Client: The target is a bacterial RadC-like JAB domain-containing protein, possibly just one domain of it: MPSLLGWRNDKIVRLDKFHPNLLNEATRIMNQSWETLVVFAPNFEIWNTKEGTKDEIHLSVKERHQLRDQYILHNHPIPGPFSPKDISICVTYGIARAYLIEPNGMLSVMERPTKGWPQQLMFLSEELLTDLYMLAMSGDLEGYDLQLERIAYEFKIEYWKVKIQ

The starting binder is a nanobody: QVQLVETGGGLVQAGGSLRLSCAASGSVSRIKAMGWFRQAPGKEREFVATIRRRTGKRYYADSVKGRFTISRDNGKNMVYLQMHSLKPEDTAIYYCAAIIFRYDNPYELIMYWGQGTQVTVSS

Co-folded model of the target and the binder:
């Protein structure tokens, strides 16, 4: 049976333990009313930035394939955790690490496991996906995030949060 | 491929009750959840309640919790919304919705809508 215990690490962390490029970009975009995607090499060198709408960033097929093994950062102008689409893109294109910044200063992190993204994530059960969407539609973001933590635990995905100040 | 027909709307005094019904027909085997949305004049359509087809788990908007109850009859492909303690701000067109996932991409939803039934709550 899947465990209800998950990775919940919501604590204040000293900001000098994060790469300055990540913190500067997260701070820059966290209160924007539109989505921005920042693409980092694993050494945190920024090599692409894309501006989107309030709920969408468009990437060409070529641009999406360039995300393999890279780190990404984006913001959610309306507070909320990683969407099912965010997860799908990470798995499909082999993103090594995804960061999400919300207006409250919460930085969420999803890291590709050493063995790679589990292929089972591409085929999450319709029951689990239905539950996520119903939680989002009803505005139960706390319940939604708990469900994401259960998914991360079940599939051994590093998923953690930290509030930056 | 899914048709939804709402019934049960009408005019009611504040504090009153109504029961809405929705019948689904067509390709109903793929429906994952059914529910209700509403649209007041000059406002965007908003979520009211849903119920999972398989588990019966219910979800409500905060504005209706404790006053509205969603229920279902899977054998008849029906969903119901029992509304109590109605307020003038509940006045809206109520739309039945059916939710399925795309056949070729389960991360994407398809919403089917009924034509709606008017609920008017007088003060």
């Amino acid at each position: 049976m899947p465990s209800l215990l998950g990775w919940r690490n919501d604590k204040i962390v000293r900001l000098d333990k994060f790469h300055p490029n990540l913190l500067n970009e997260a701070t820059r975009i966290m209160n924007q009313s539109w989505e921005t995607l920042v693409v980092f090499a694993p050494n945190f060198e920024i090599w692409n930035t894309k501006e989107g709408t309030k709920d969408e960033i468009h990437l060409s097929v070529k641009e999406r394939h360039q995300l393999r093994d890279q780190y990404i950062l984006h913001n959610h102008p309306i507070p909320g955790p990683f969407s099912p689409k965010d997860i799908s893109i990470c798995v499909t294109y082999g993103i090594a690490r995804a960061y999400l910044i919300e207006p409250n200063g919460m930085l969420s992190v999803m890291e590709r496991p050493t063995k790679g993204w589990p292929q089972q994530l591409m085929f999450l059960s319709e029951e689990l996906l239905t539950d996520l969407y119903m939680l989002a539609m009803s505005g139960d973001l706390e319940g939604y995030d708990l469900q994401l933590e259960r998914i991360a635990y079940e599939f051994k995905i590093e998923y953690w949060k930290v509030k930056i100040q | 491929q899914v048709q939804l027909v709402e019934t049960g709307g009408g005019l009611v005094q504040a504090g009153g009750s109504l029961r809405l019904s929705c019948a689904a027909s067509g390709s109903v085997s793929r429906i994952k959840a059914m529910g209700w949305f509403r649209q007041a004049p000059g406002k965007e359509r908003e979520f009211v309640a849903t119920i999972r087809r398989r588990t019966g788990k219910r979800y409500y908007a905060d504005s209706v919790k404790g006053r509205f109850t969603i229920s279902r009859d899977n054998g008849k492909n029906m969903v119901y919304l029992q509304m109590h303690s109605l307020k003038p701000e509940d006045t809206a067109i109520y739309y039945c919705a059916a939710i399925i996932f795309r056949y070729d991409n389960p991360y994407e939803l398809i919403m089917y809508w009924g034509q709606g039934t008017q609920v008017t709550v007088s003060s």

How does it sit?

Consultant: Mainly against a target helix running from Glu126 to Ser138, numbering each chain sequentially. The binder's Lys32, Arg52 and Arg54 pair with the target's Glu126, Glu127 and Asp131. Its Phe47, Thr50, Tyr59, Ile99, Phe101 and Leu109 cover the helix's largely nonpolar stretch, while Tyr107 reaches a neighbouring loop. All structures and outcomes here are model predictions, untested by experiment.

Client: Does T50L/I99Y sacrifice binding strength?

Consultant: Yes, predicted strength drops. The binder's Thr50 and Ile99 both touch target Met134, and Ile99 also meets Met137. Larger side chains may crowd this patch, but the mutant has no reliable pose, and neither change is isolated.

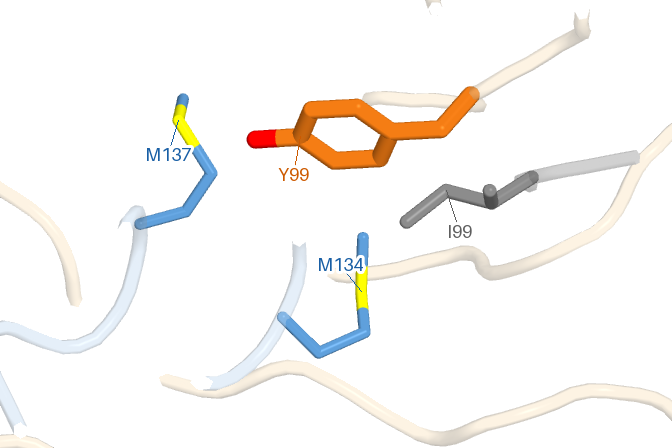
I99Y beside target Met134 and Met137, with the old side chain gray, the new one orange and target residues blue. Here and below, any dashes link polar atoms that lie close in one sampled model; some don't hold up in repeat predictions, and the text doesn't count them.

Client: Does L109V bring about stronger binding than the starting design's?

Consultant: No, modelled binding weakens. Valine in CDR3 still touches target Tyr133, and minor contacts appear elsewhere, so the contacts don't explain it. Leucine's longer reach may fit better.

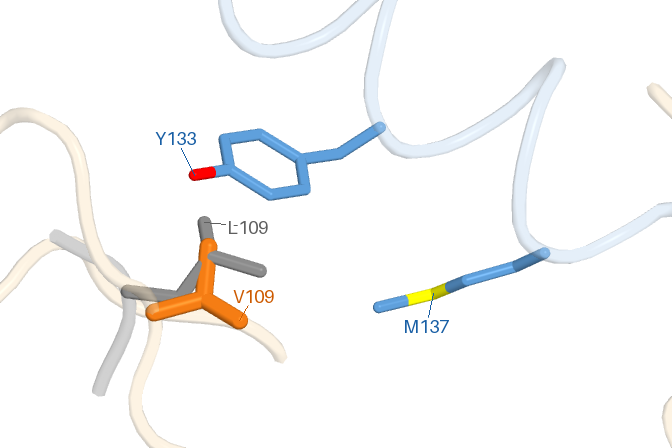
L109V with target Tyr133 and Met137.

Client: Identify the impact of Y59H.

Consultant: Predicted strength decreases. Tyr59 in CDR2 hydrogen-bonds to target Asp131 and lies against Met134 and Leu135. Histidine yields no dependable pose; its smaller, more polar ring probably cannot do both jobs.

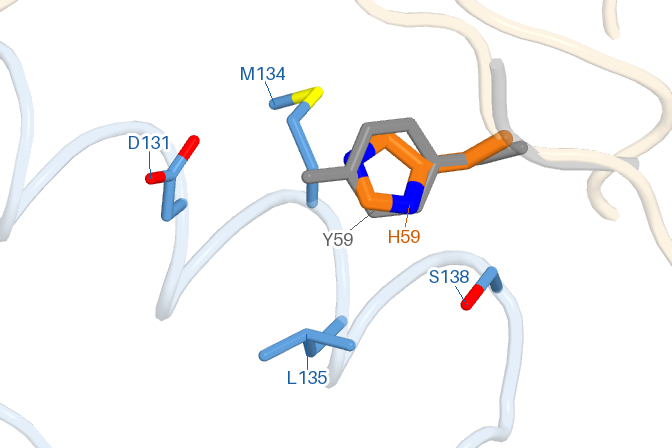
Y59H with target Asp131, Met134 and Leu135.

Client: What's Y59L/F101T likely to do?

Consultant: Likely diminish binding greatly. Besides Tyr59, it removes CDR3's Phe101, which covers target Glu126, Leu129, Thr130 and Tyr133. The placement becomes uncertain, and the cost cannot be divided between the lost rings.

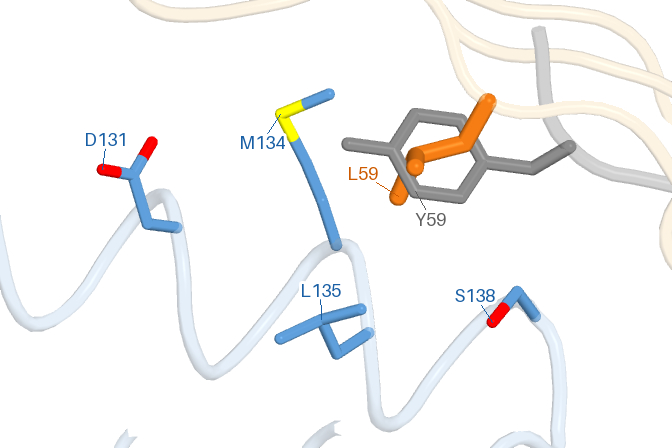
Y59L with target Asp131, Met134 and Leu135.

Client: True or false: P106R would outperform the starting design.

Consultant: True, it is predicted to, and becomes the current lead. Pro106 in CDR3 only grazes target Leu129. Arginine lies along Phe123 and Leu129 and hydrogen-bonds to the target backbone at Met122, Phe123 and Leu124. Its long stem and hydrogen-donating tip seem well suited to this loop. The binder's Glu108 also meets target Lys85.

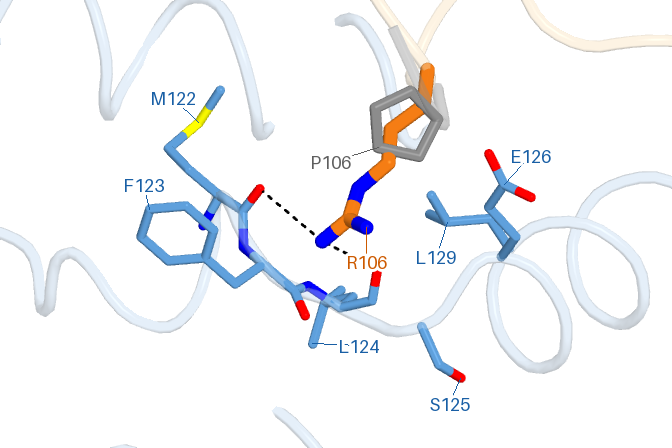
P106R with target Met122, Phe123, Leu124 and Leu129.

Client: Does F101Y sacrifice strength?

Consultant: Yes, in the model. The added hydroxyl comes with hydrogen bonds to target Thr130, but the ring leaves Glu126. The binder also loses Arg106's bond to target Met122 and Glu108's contact with Lys85. Accommodating the hydroxyl may shift CDR3.

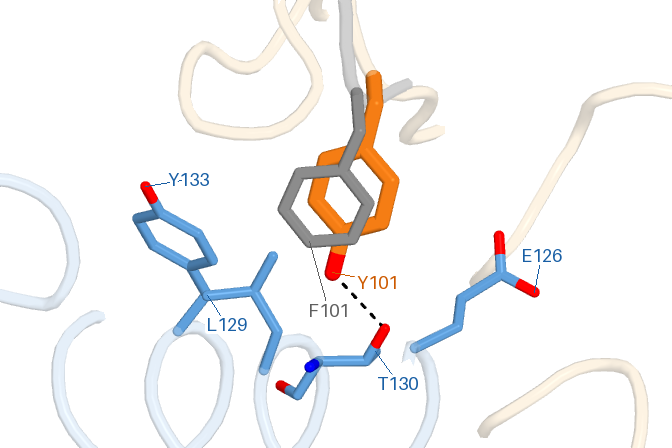
F101Y with target Glu126, Leu129, Thr130 and Tyr133.

Client: Does Y59E/R106G bind more strongly than the current lead?

Consultant: No, predicted binding weakens sharply, with no trustworthy pose. Glycine cannot make Arg106's side-chain bonds to the target loop, and glutamate would put negative charge near target Asp131. Either or both could be responsible.

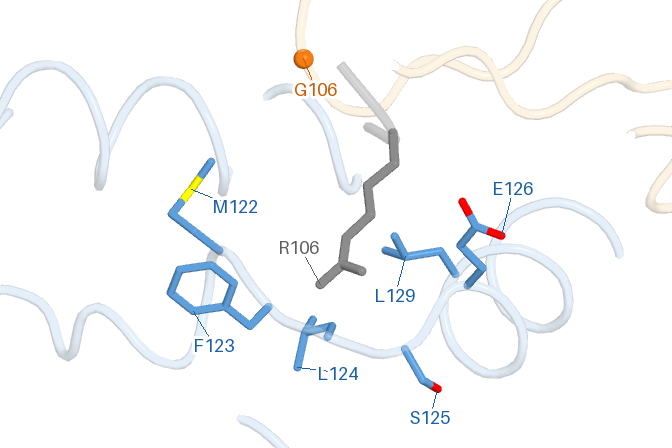
R106G laid onto the earlier design's pose, with target Met122, Phe123, Leu124 and Leu129.

Client: Identify the impact of K32Q.

Consultant: Computed strength increases, so Gln32 joins Arg106 in the current lead. In CDR1, a salt bridge to target Glu126 becomes a hydrogen bond. Elsewhere, the binder's Lys57 pairs with target Asp131 and Tyr107 gains bonds to the Met122 and Phe123 backbone, though Ile99 leaves Met137. The benefit may come from this resettling.

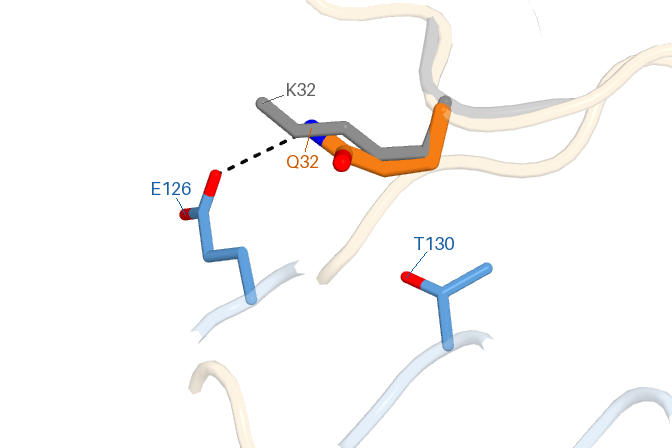
K32Q with target Glu126 and Thr130.

Client: What's S29F likely to do?

Consultant: Likely nothing much, so serine stays. Neither residue makes lasting contact with the target from this CDR1 position, leaving the ring nothing to grip.

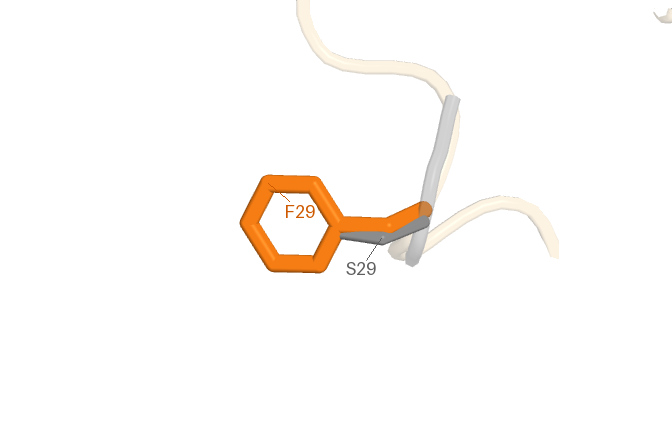
S29F, with no target residue close enough to draw.

Client: True or false: R106Y would outperform the current lead.

Consultant: False, it is expected to fall far short. Tyrosine merely brushes target Glu126 and Leu129, losing arginine's bonds to the loop backbone. The binder's Tyr107 also loses some loop bonds, and Lys57 its salt bridge. A rigid ring apparently cannot replace arginine's flexible reach.

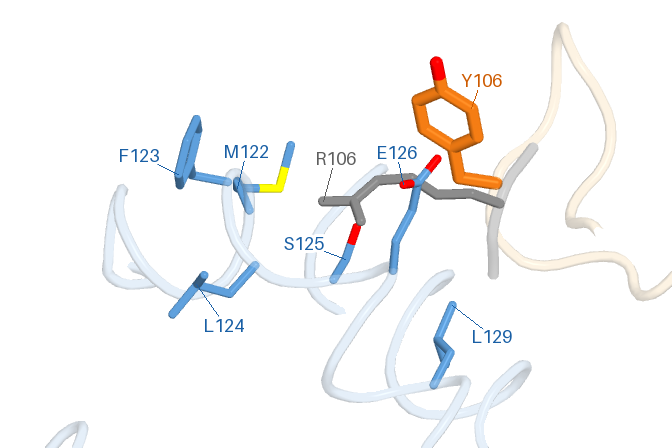
R106Y with target Met122, Phe123, Leu124, Glu126 and Leu129.

Client: Does Y59F sacrifice strength?

Consultant: Yes, the prediction is weaker. The ring still rests against target Met134 and Leu135, but the hydrogen bond to Asp131 disappears, as does Tyr107's bond to target Phe123. This suggests that Tyr59's hydroxyl itself contributes.

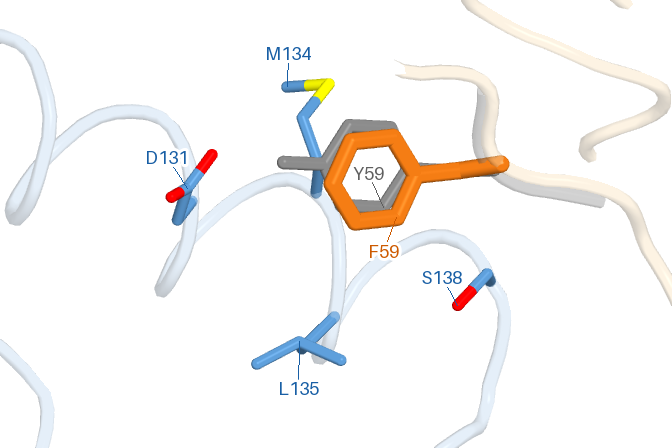
Y59F with target Asp131, Met134 and Leu135.

Client: Does Y107R bring about stronger binding?

Consultant: No, modelled binding weakens. Tyr107 in CDR3 nestles among target Pro84, Ser88, Met122, Leu124 and Leu129. Arginine keeps some backbone bonds but, of that packing, only Ser88, and neighbouring Arg106 trades loop bonds for a salt bridge to target Glu126. This mostly nonpolar pocket seems to prefer a ring to a charge.

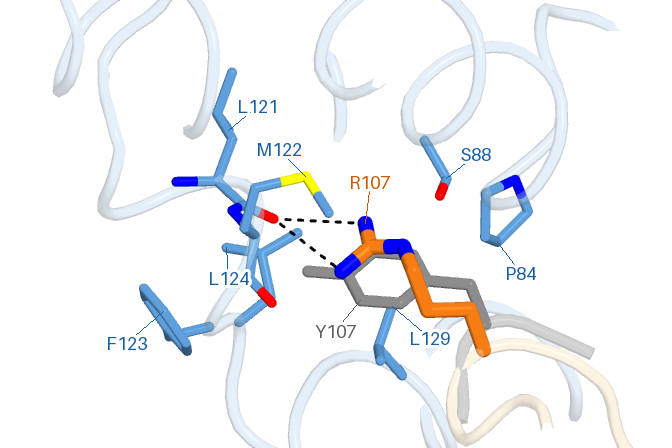
Y107R with target Pro84, Ser88, Met122, Leu124 and Leu129.

Client: Identify the impact of Q32H.

Consultant: Predicted strength decreases. Histidine keeps the hydrogen bond to target Glu126 and adds packing there, but the binder's Tyr107 loses its bonds to target Met122 and Phe123. Those are absent with lysine too, so position 32 may act partly through how CDR3 sits.

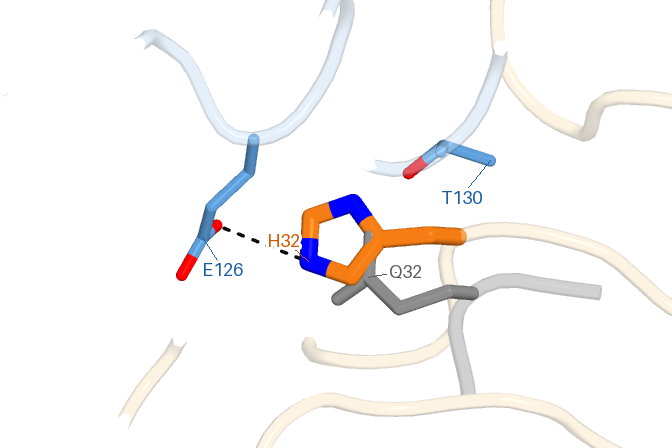
Q32H with target Glu126 and Thr130.

Client: What's I31V/R52K likely to do?

Consultant: Likely enhance binding, and both changes enter the current lead. Position 31 in CDR1 stays off the target. In CDR2, Arg52 engages target Glu127 and Thr130 in the preceding design; lysine keeps Thr130 and bridges both Glu127 and Asp131. That may help, although Lys57's salt bridge and some CDR3 loop bonds go, and neither change is assessed alone.

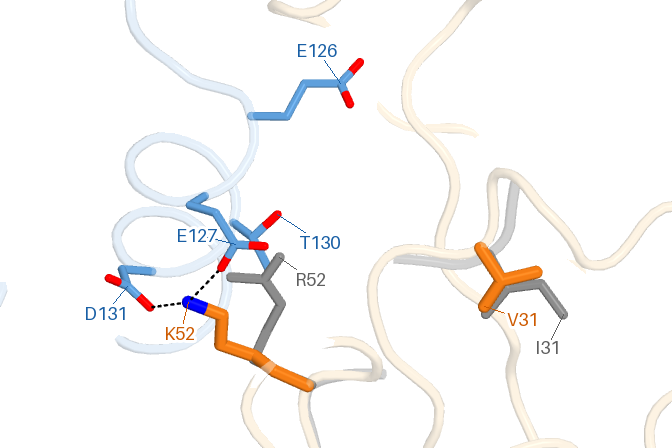
I31V/R52K with target Glu126, Glu127, Thr130 and Asp131.

Client: True or false: Y59V would outperform the current lead.

Consultant: False, it is predicted to underperform. Valine keeps target Met134 but misses Asp131 and Leu135, and the binder's Thr50 and Ile99 slip off Met134. New contacts elsewhere apparently don't make up for the short side chain.

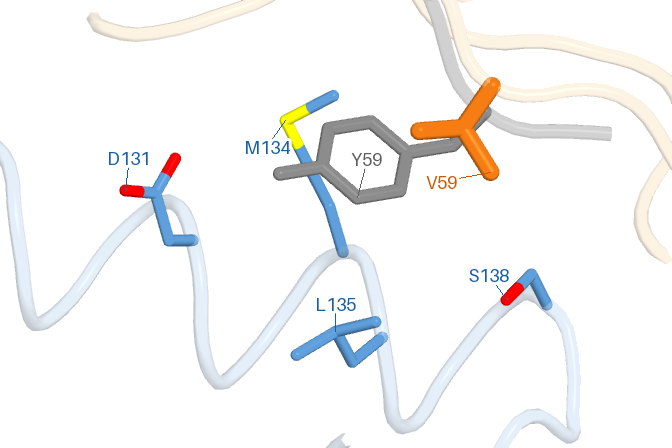
Y59V with target Asp131, Met134 and Leu135.

Client: Does A33P/Y59Q sacrifice strength?

Consultant: Yes, heavily, by prediction, and no convincing pose emerges. Ala33 in CDR1 sits just within reach of target Thr130 and Met134. Proline could distort the backbone there, while glutamine lacks Tyr59's ring for covering target Met134 and Leu135. Their effects cannot be separated.

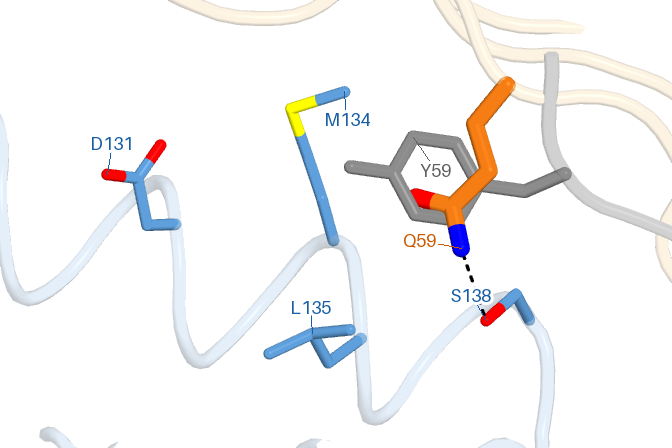
Y59Q with target Asp131, Met134 and Leu135.

Client: Which design comes out best?

Consultant: I31V/K32Q/R52K/P106R, predicted to bind far better than the start, with moderate confidence in its interface: QVQLVETGGGLVQAGGSLRLSCAASGSVSRVQAMGWFRQAPGKEREFVATIKRRTGKRYYADSVKGRFTISRDNGKNMVYLQMHSLKPEDTAIYYCAAIIFRYDNRYELIMYWGQGTQVTVSS

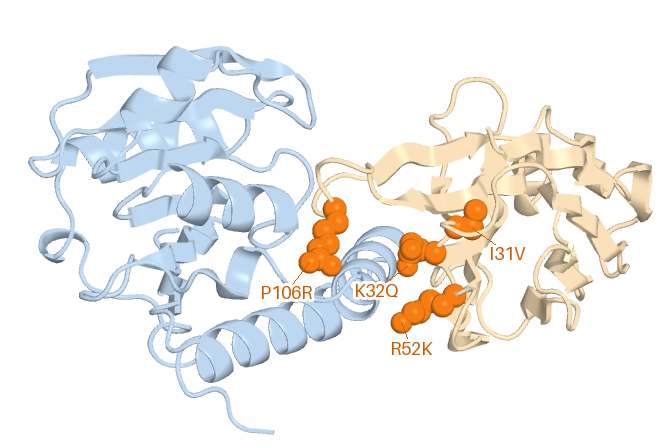
The final complex, target pale blue and binder pale orange, with side chains that differ from the start as orange spheres.

Client: So what does this target want from a binder?

Consultant: At the helix's acidic end, the predictions favor neutral Gln32 beside target Glu126, with positive Lys52 and Arg54 facing Glu127 and Lys52 also reaching Asp131. Lysine's edge over arginine at 52 is seen only together with Val31.

Further along, they favor Tyr59, offering a hydroxyl to target Asp131 and a ring to Met134 and Leu135, plus Phe101 and Leu109 against target Tyr133. At the target loop, they favor Arg106 for backbone hydrogen bonds and Tyr107 to fill the adjoining pocket.

They argue against replacing Tyr59, adding a hydroxyl at 101, shortening 109, putting a ring at 32 or 106, putting arginine at 107, or enlarging 50 and 99 together. Extra hydrogen bonds or salt bridges don't ensure a predicted gain when the surrounding fit suffers.